Substitutions in a nanobody directed at a DUF424 protein

The starting design is a 117-residue nanobody modelled against a DUF424 domain-containing protein from Nitrososphaerota. All structures and binding outcomes here are computed, with no experimental measurement behind them.

Target sequence: MADRFWVKLHHSKVGETILAVCDEELLGKRLKLNEELSIEVSKSFYGGVLIASDDLDKYLKQATIVNMLGERAVSYAVRRGFAVEKTVIKVGGIPHIQLYL

Starting nanobody: QVQLQESGGGLVQPGGSLRLSCAASGSIFSLLIFGWYRQAPGKQRELVAAISPEGSTGYADSVKGRFTISRDNAKNTVYLQMNSLKPEDTAVYYCTAYLLGSPNPYWGQGTQVTVSS

Folding the sequences together gives this model.
Amino acid sequence: MADRFWVKLHHSKVGETILAVCDEELLGKRLKLNEELSIEVSKSFYGGVLIASDDLDKYLKQATIVNMLGERAVSYAVRRGFAVEKTVIKVGGIPHIQLYL
Amino acid sequence: QVQLQESGGGLVQPGGSLRLSCAASGSIFSLLIFGWYRQAPGKQRELVAAISPEGSTGYADSVKGRFTISRDNAKNTVYLQMNSLKPEDTAVYYCTAYLLGSPNPYWGQGTQVTVSS
């Protein structure tokens, strides 16, 4: 059974193509950063199309920047050699990385 | 808007130490994810260290154990302490910052670090 990810491409005027990726279950959730602050896993940034993990490479080929949020998305990046596990940080307890390709 | 200003680069002997600073303007410092990237001539830019708003850190294998990223929310400043420097650490070091869920990262101008043998 393949993992599913929300993916969305963003195109900047300066020529960057940003691929936003998050685990299926994270979209719209709030991540608590501390007692006073939280951040939403924004539908406007991550809420594009829901894809199977097998299709992720098609999107990665288009991107100059990749923003990944979630244990499964980040694990995929590490397994495929796009990211080094030790550069992964956590945001509200959730694995996250942003890569410049 | 956030503006980033790096300082602390320079020439150092192998085995030496430097501390880079990244001063950030703006009221959203505590929400930003910060990273240090480096780029040597003829090489691609590589992530060296990153720090989350709550203080979670990550490091490239090549610098783990030698470099430490930290943040001081009261001073709106992020640091990179670089110990046991090697010639292969020679590069321009860039501070970067972004909000989770925003497509527009901020970049500093870069500071040169040269480790000469």

Residues are numbered sequentially along each chain, without an antibody numbering scheme. The nanobody's CDR2 follows the target from Lys86 to Gly92, hydrogen-bonding to its backbone. CDR3 lies against target Ile39, Phe45, Leu69, His96 and Gln98, while framework residues Tyr37, Arg45 and Trp107 gather around target Tyr100. Each mutant is built from and compared with the best design so far, called the reference.

(1) The first mutant has threonine in place of Ile33 in CDR1 and valine in place of Thr57 in CDR2. The predicted outcome is a large decline in binding. Ile33 rests on target Val91, whereas Thr57 only grazes Val88 and Ile89. The mutant cannot be placed reliably, so lost hydrophobic contact is just one possible cause.

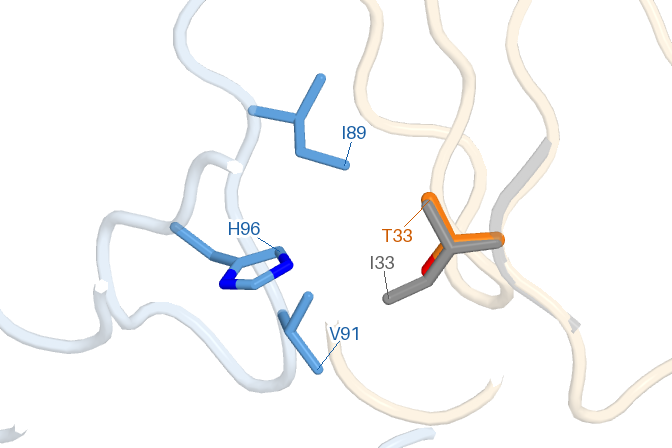
Threonine (orange) in place of Ile33 (gray), overlaid on the reference pose near target Ile89, Val91 and His96 (blue). These views use one predicted model apiece and draw its polar contacts as dashes; the text follows the consensus of the predictions, so the two can differ.

(2) With valine in place of Gly58 and proline in place of Leu100, one would expect much weaker binding. Val58 gains contact with target Thr87 and Ile89, but in CDR3, Pro100 keeps Ile39 while exchanging Leu69 and His96 for Val91. Binder Tyr37 and Ser56 also lose their hydrogen bonds to the target backbone, suggesting a disturbance beyond either site.

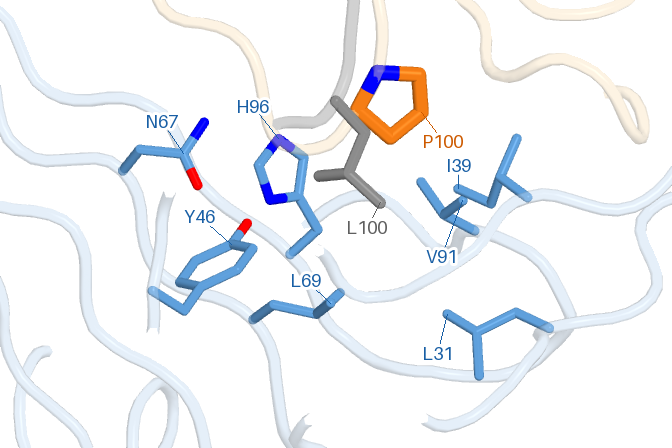
Proline in place of Leu100, with target Ile39, Leu69, Val91 and His96.

(3) Asparagine in place of Ser52 is assessed next, and its predicted binding is far weaker than that of the reference. This CDR2 serine hydrogen-bonds to the backbone of target Lys90. The nanobody now adopts a different pose, with Asn52 against Ile39 and bonded to the backbone of Glu40. The original site probably needs a small side chain.

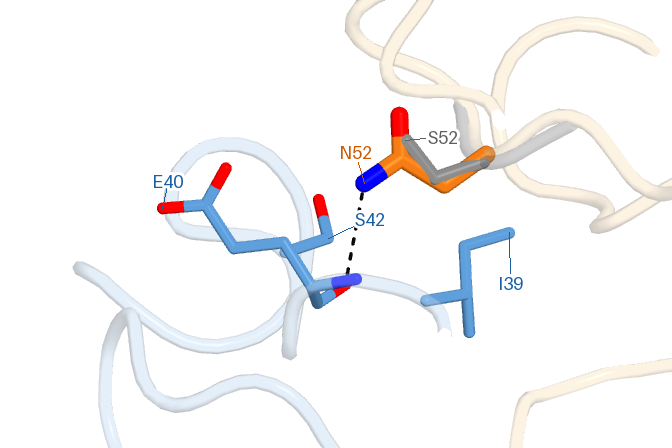
Asparagine in place of Ser52, with target Ile39, Glu40 and Ser42.

(4) For tyrosine in place of Glu54 and arginine in place of Gly101, the prediction is a large loss of affinity. Glu54 contacts target Leu33 and Val91 and bonds to the Gly92 backbone, while Gly101 brushes Phe45 and Tyr46. Either bulky replacement might crowd the interface, but no dependable pose is available to show this.

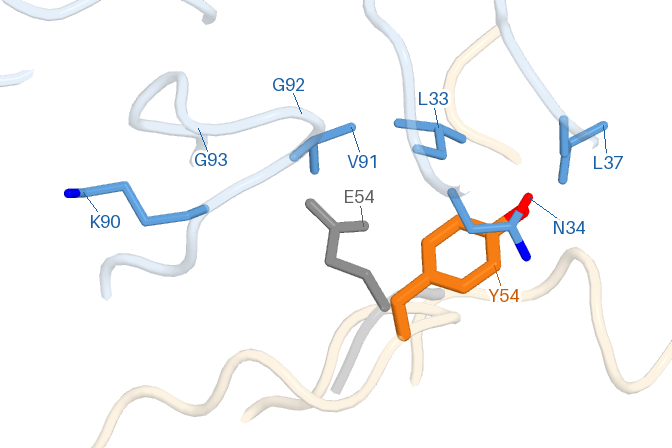
Tyrosine in place of Glu54, with target Leu33, Val91 and Gly92.

(5) With arginine in place of Leu100 and methionine in place of Ser102, predicted binding is severely impaired. Leu100 nestles against target Ile39, Leu69 and His96, whereas Ser102 hardly reaches Phase-neighbouring surface at Phe45. The mutant's placement is uncertain, though a charge would plausibly suit the leucine's largely nonpolar surroundings poorly.

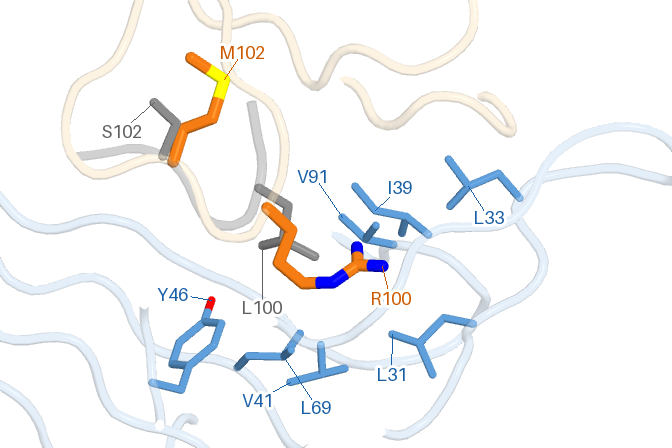
Arginine in place of Leu100 and methionine in place of Ser102, with target Ile39, Tyr46 and Leu69.

(6) A single substitution puts valine in place of Tyr98 in CDR3. The computed result is a steep decline in binding, with no convincing pose. The tyrosine hydrogen-bonds to target His96 and lies against both His96 and Gln98. Valine lacks its reach and its polar group, which probably explains the loss.

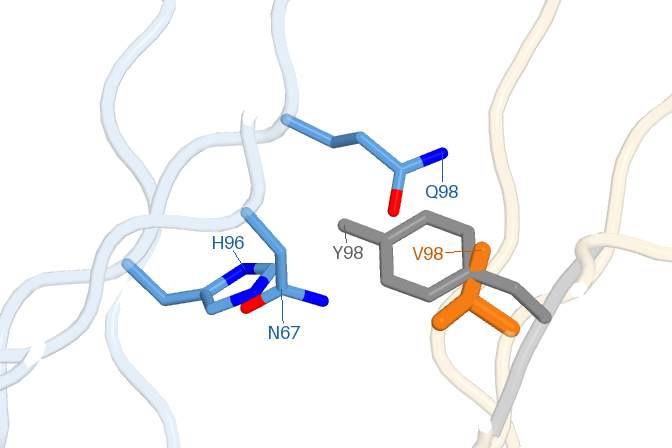
Valine in place of Tyr98, with target Asn67, His96 and Gln98.

(7) The mutant with asparagine in place of Ser56 and phenylalanine in place of Tyr98 is expected to bind far more weakly. Ser56 contacts target Lys90 and bonds to its backbone, and phenylalanine lacks the hydroxyl with which Tyr98 can bond to His96. Either substitution could be responsible, and the pose remains unresolved.

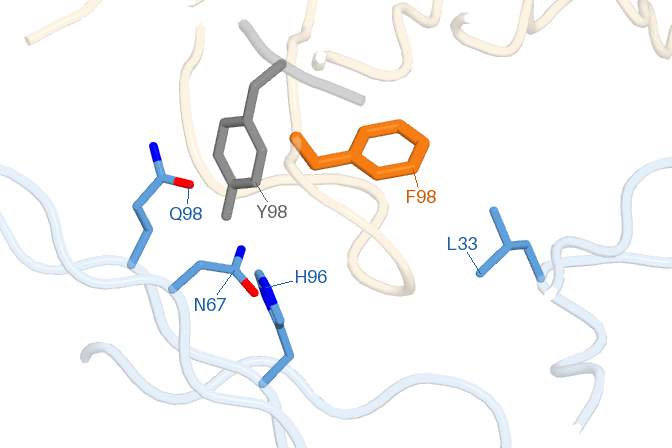
Phenylalanine in place of Tyr98, with target Asn67, His96 and Gln98.

(8) For aspartate in place of Glu54 with arginine in place of Leu99, modelled binding is stronger than that of the reference. The shorter acid keeps target Leu33 and the Gly92 backbone bond but leaves Val91, and neither residue at position 99 contacts the target steadily. Binder Leu31 loses target Leu37, and Tyr37 loses its bond to the Gln98 backbone, so the contacts do not explain the gain. This mutant becomes the reference.

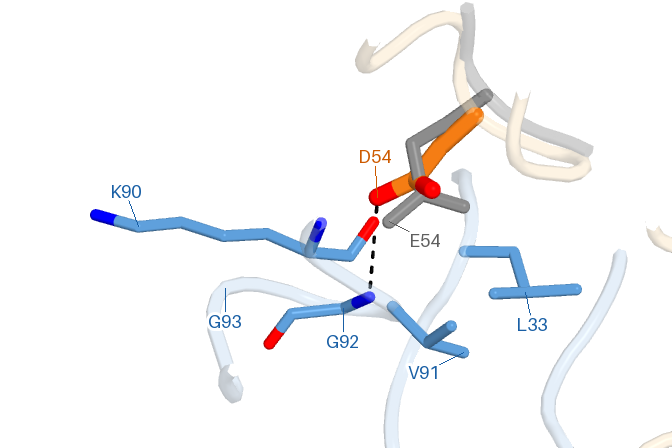
Aspartate in place of Glu54, with target Leu33, Val91 and Gly92.

(9) Valine in place of Leu100 and leucine in place of Gly101 bring a predicted loss of affinity. Val100 retains target Ile39, reaches Val91 and bonds through its backbone to Asn67, but gives up Leu69 and His96. Leu101 settles against Tyr46. Meanwhile binder Asp54 loses both Leu33 and its Gly92 bond, so the new CDR3 contacts appear to come at CDR2's expense.

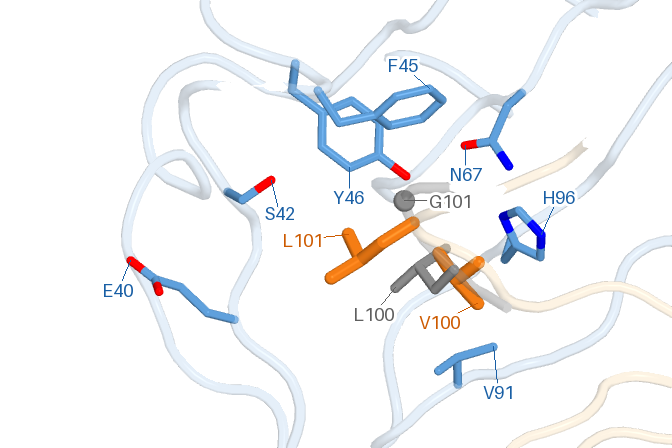
Valine in place of Leu100 and leucine in place of Gly101, with target Tyr46, Asn67, Val91 and His96.

(10) With isoleucine in place of Pro53 and valine in place of Tyr98, modelled binding is greatly impaired. Pro53 ordinarily meets target Leu33, but this mutant has no reliable pose. Since Val98 alone gave a similar prediction, little can be learned about the isoleucine.

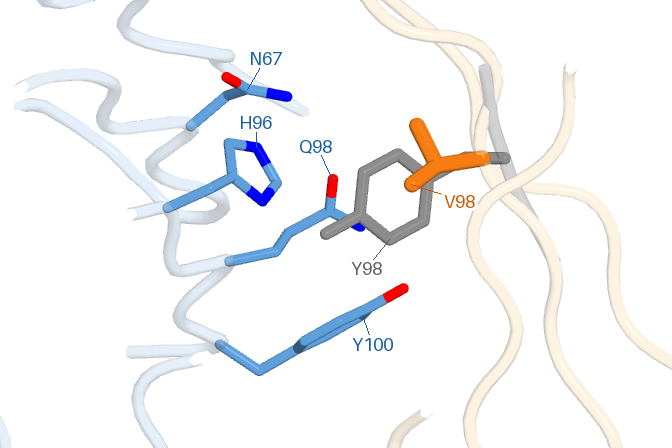
Valine in place of Tyr98, with target His96, Gln98 and Tyr100.

(11) Here serine is introduced in place of Ile33 and glycine in place of Pro105. Predicted binding declines. Ser33 loses target Val91 and only skims Ile89, while Gly105 in CDR3 retains little of the proline's contact with Tyr100. Binder Leu100 also leaves Leu69. Reduced nonpolar contact may outweigh a new bond from binder Tyr37 to the target's Tyr100 backbone.

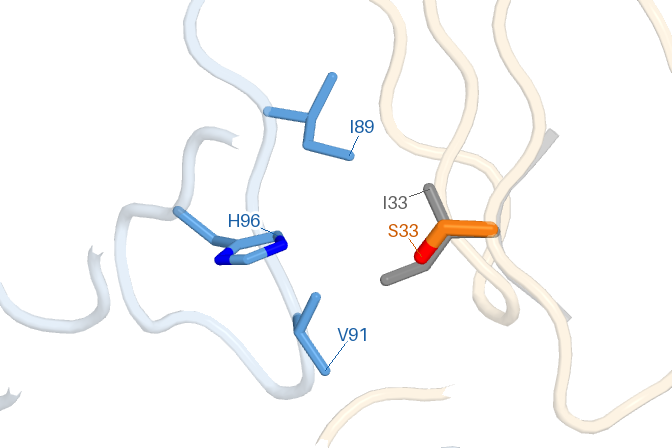
Serine in place of Ile33, with target Ile89, Val91 and His96.

(12) With histidine in place of Tyr98 and leucine in place of Pro105, one would expect binding about as tight as before. His98 preserves the hydrogen bond to target His96 and the contact with Gln98, and Leu105 still meets Tyr100. Taken with the valine and phenylalanine mutants, this suggests that position 98 needs a ring able to hydrogen-bond. The reference is retained.

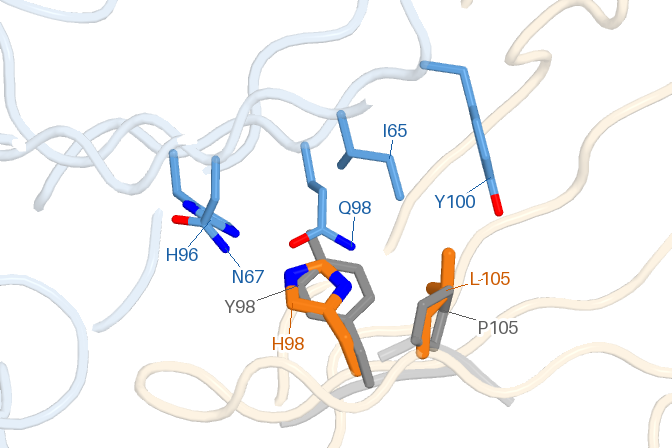
Histidine in place of Tyr98 and leucine in place of Pro105, with target His96, Gln98 and Tyr100.

(13) The next mutant combines valine in place of Leu31 with aspartate in place of Ser52, and its computed binding is far weaker. Val31 makes firmer contact with target Leu37, but Asp52 loses the Lys90 backbone bond, and nearby Asp54 loses Leu33 and Gly92. As with asparagine, a larger residue at position 52 seems to dislodge CDR2, although the valine's share is unknown.

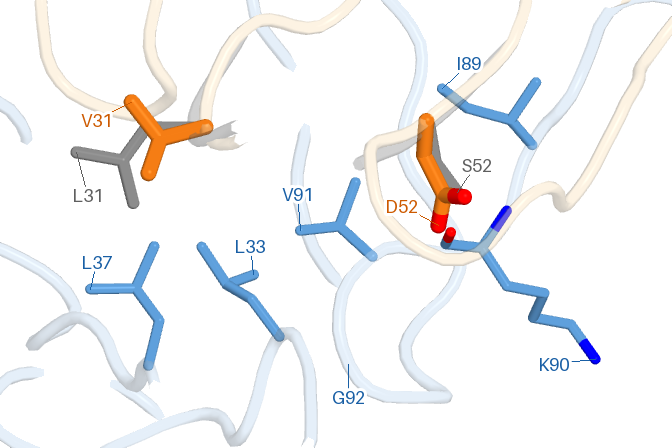
Valine in place of Leu31 and aspartate in place of Ser52, with target Leu37, Lys90 and Gly92.

(14) For glutamate in place of Pro105, the prediction is a gain of affinity. Glu105 preserves the contact with target Tyr100 and adds a hydrogen bond to it, as does binder Trp107. These bonds plausibly outweigh the contacts lost between binder Leu47 and target Thr87 and between binder Pro103 and target Ile18. This mutant becomes the reference.

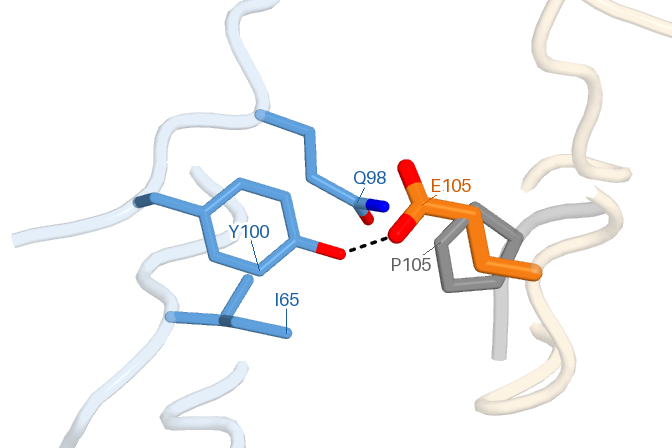
Glutamate in place of Pro105, with target Ile65, Gln98 and Tyr100.

(15) With serine in place of Thr57 and asparagine in place of Glu105, predicted binding is improved. Ser57, like the threonine, scarcely meets target Val88 and Ile89, while Asn105 bonds to Gln98 instead of Tyr100. Binder Tyr37 regains its bond to the Gln98 backbone, Leu47 meets target Leu99, and the Gly101 backbone bonds to Ser42. This wider network may explain the gain, though neither substitution is isolated. Both are carried forward.

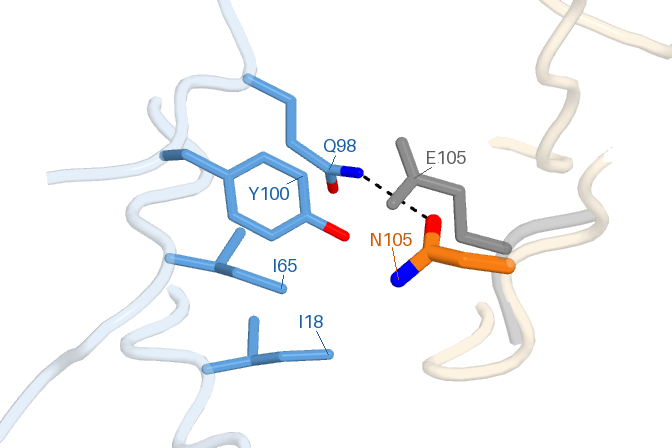
Asparagine in place of Glu105, with target Ile65, Gln98 and Tyr100.

(16) Tryptophan is introduced in place of Ile33 and tyrosine in place of Ser52. The predicted outcome is a sharp decline in binding. In the reference, Ile33 only lightly touches target Ile89, Val91 and His96, and Ser52 still bonds to the Lys90 backbone. Crowding by the large rings is plausible, but no trustworthy pose emerges.

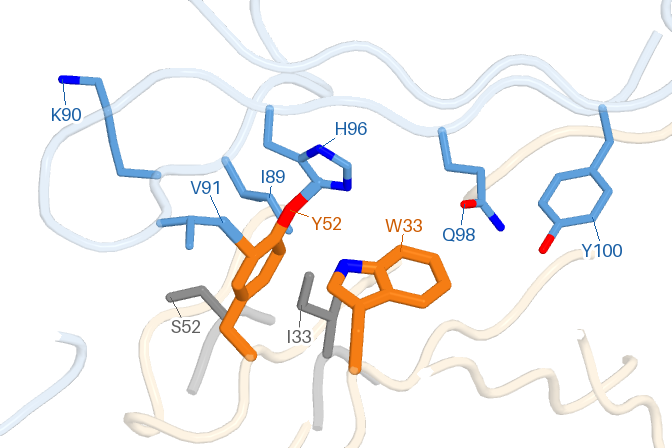
Tryptophan in place of Ile33 and tyrosine in place of Ser52, with target Ile89, Lys90 and Val91.

The best design overall is mutant 15, which differs from the start by Asp54, Ser57, Arg99 and Asn105. Its interface is modelled with confidence, and its predicted binding is far stronger than that of the starting design.

Final nanobody: QVQLQESGGGLVQPGGSLRLSCAASGSIFSLLIFGWYRQAPGKQRELVAAISPDGSSGYADSVKGRFTISRDNAKNTVYLQMNSLKPEDTAVYYCTAYRLGSPNNYWGQGTQVTVSS

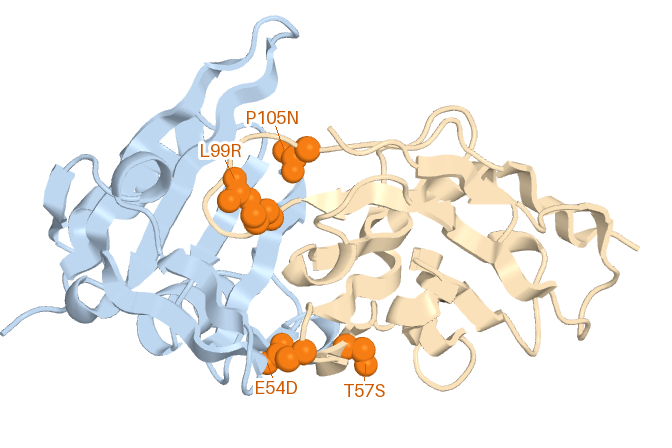
The final complex, with the target pale blue, the nanobody pale orange and the substituted side chains as orange spheres.

Against this target, the predictions favor a CDR2 that hydrogen-bonds to the exposed backbone, with a small serine at position 52, Ser56 beside target Lys90 and an acidic residue at 54 near Gly92. In CDR3 they favor a hydrogen-bonding ring at position 98 facing target His96, leucine at 100 against Ile39 and Leu69, and a polar side chain at 105 that can bond to target Gln98 or Tyr100. The framework residues around that tyrosine persist throughout the line of improvements.

The predictions argue most directly against enlarging Ser52 or replacing Tyr98 with a small nonpolar residue. Replacing Ile33, Leu100 or Gly101 is also disfavored, though that evidence comes only from paired substitutions.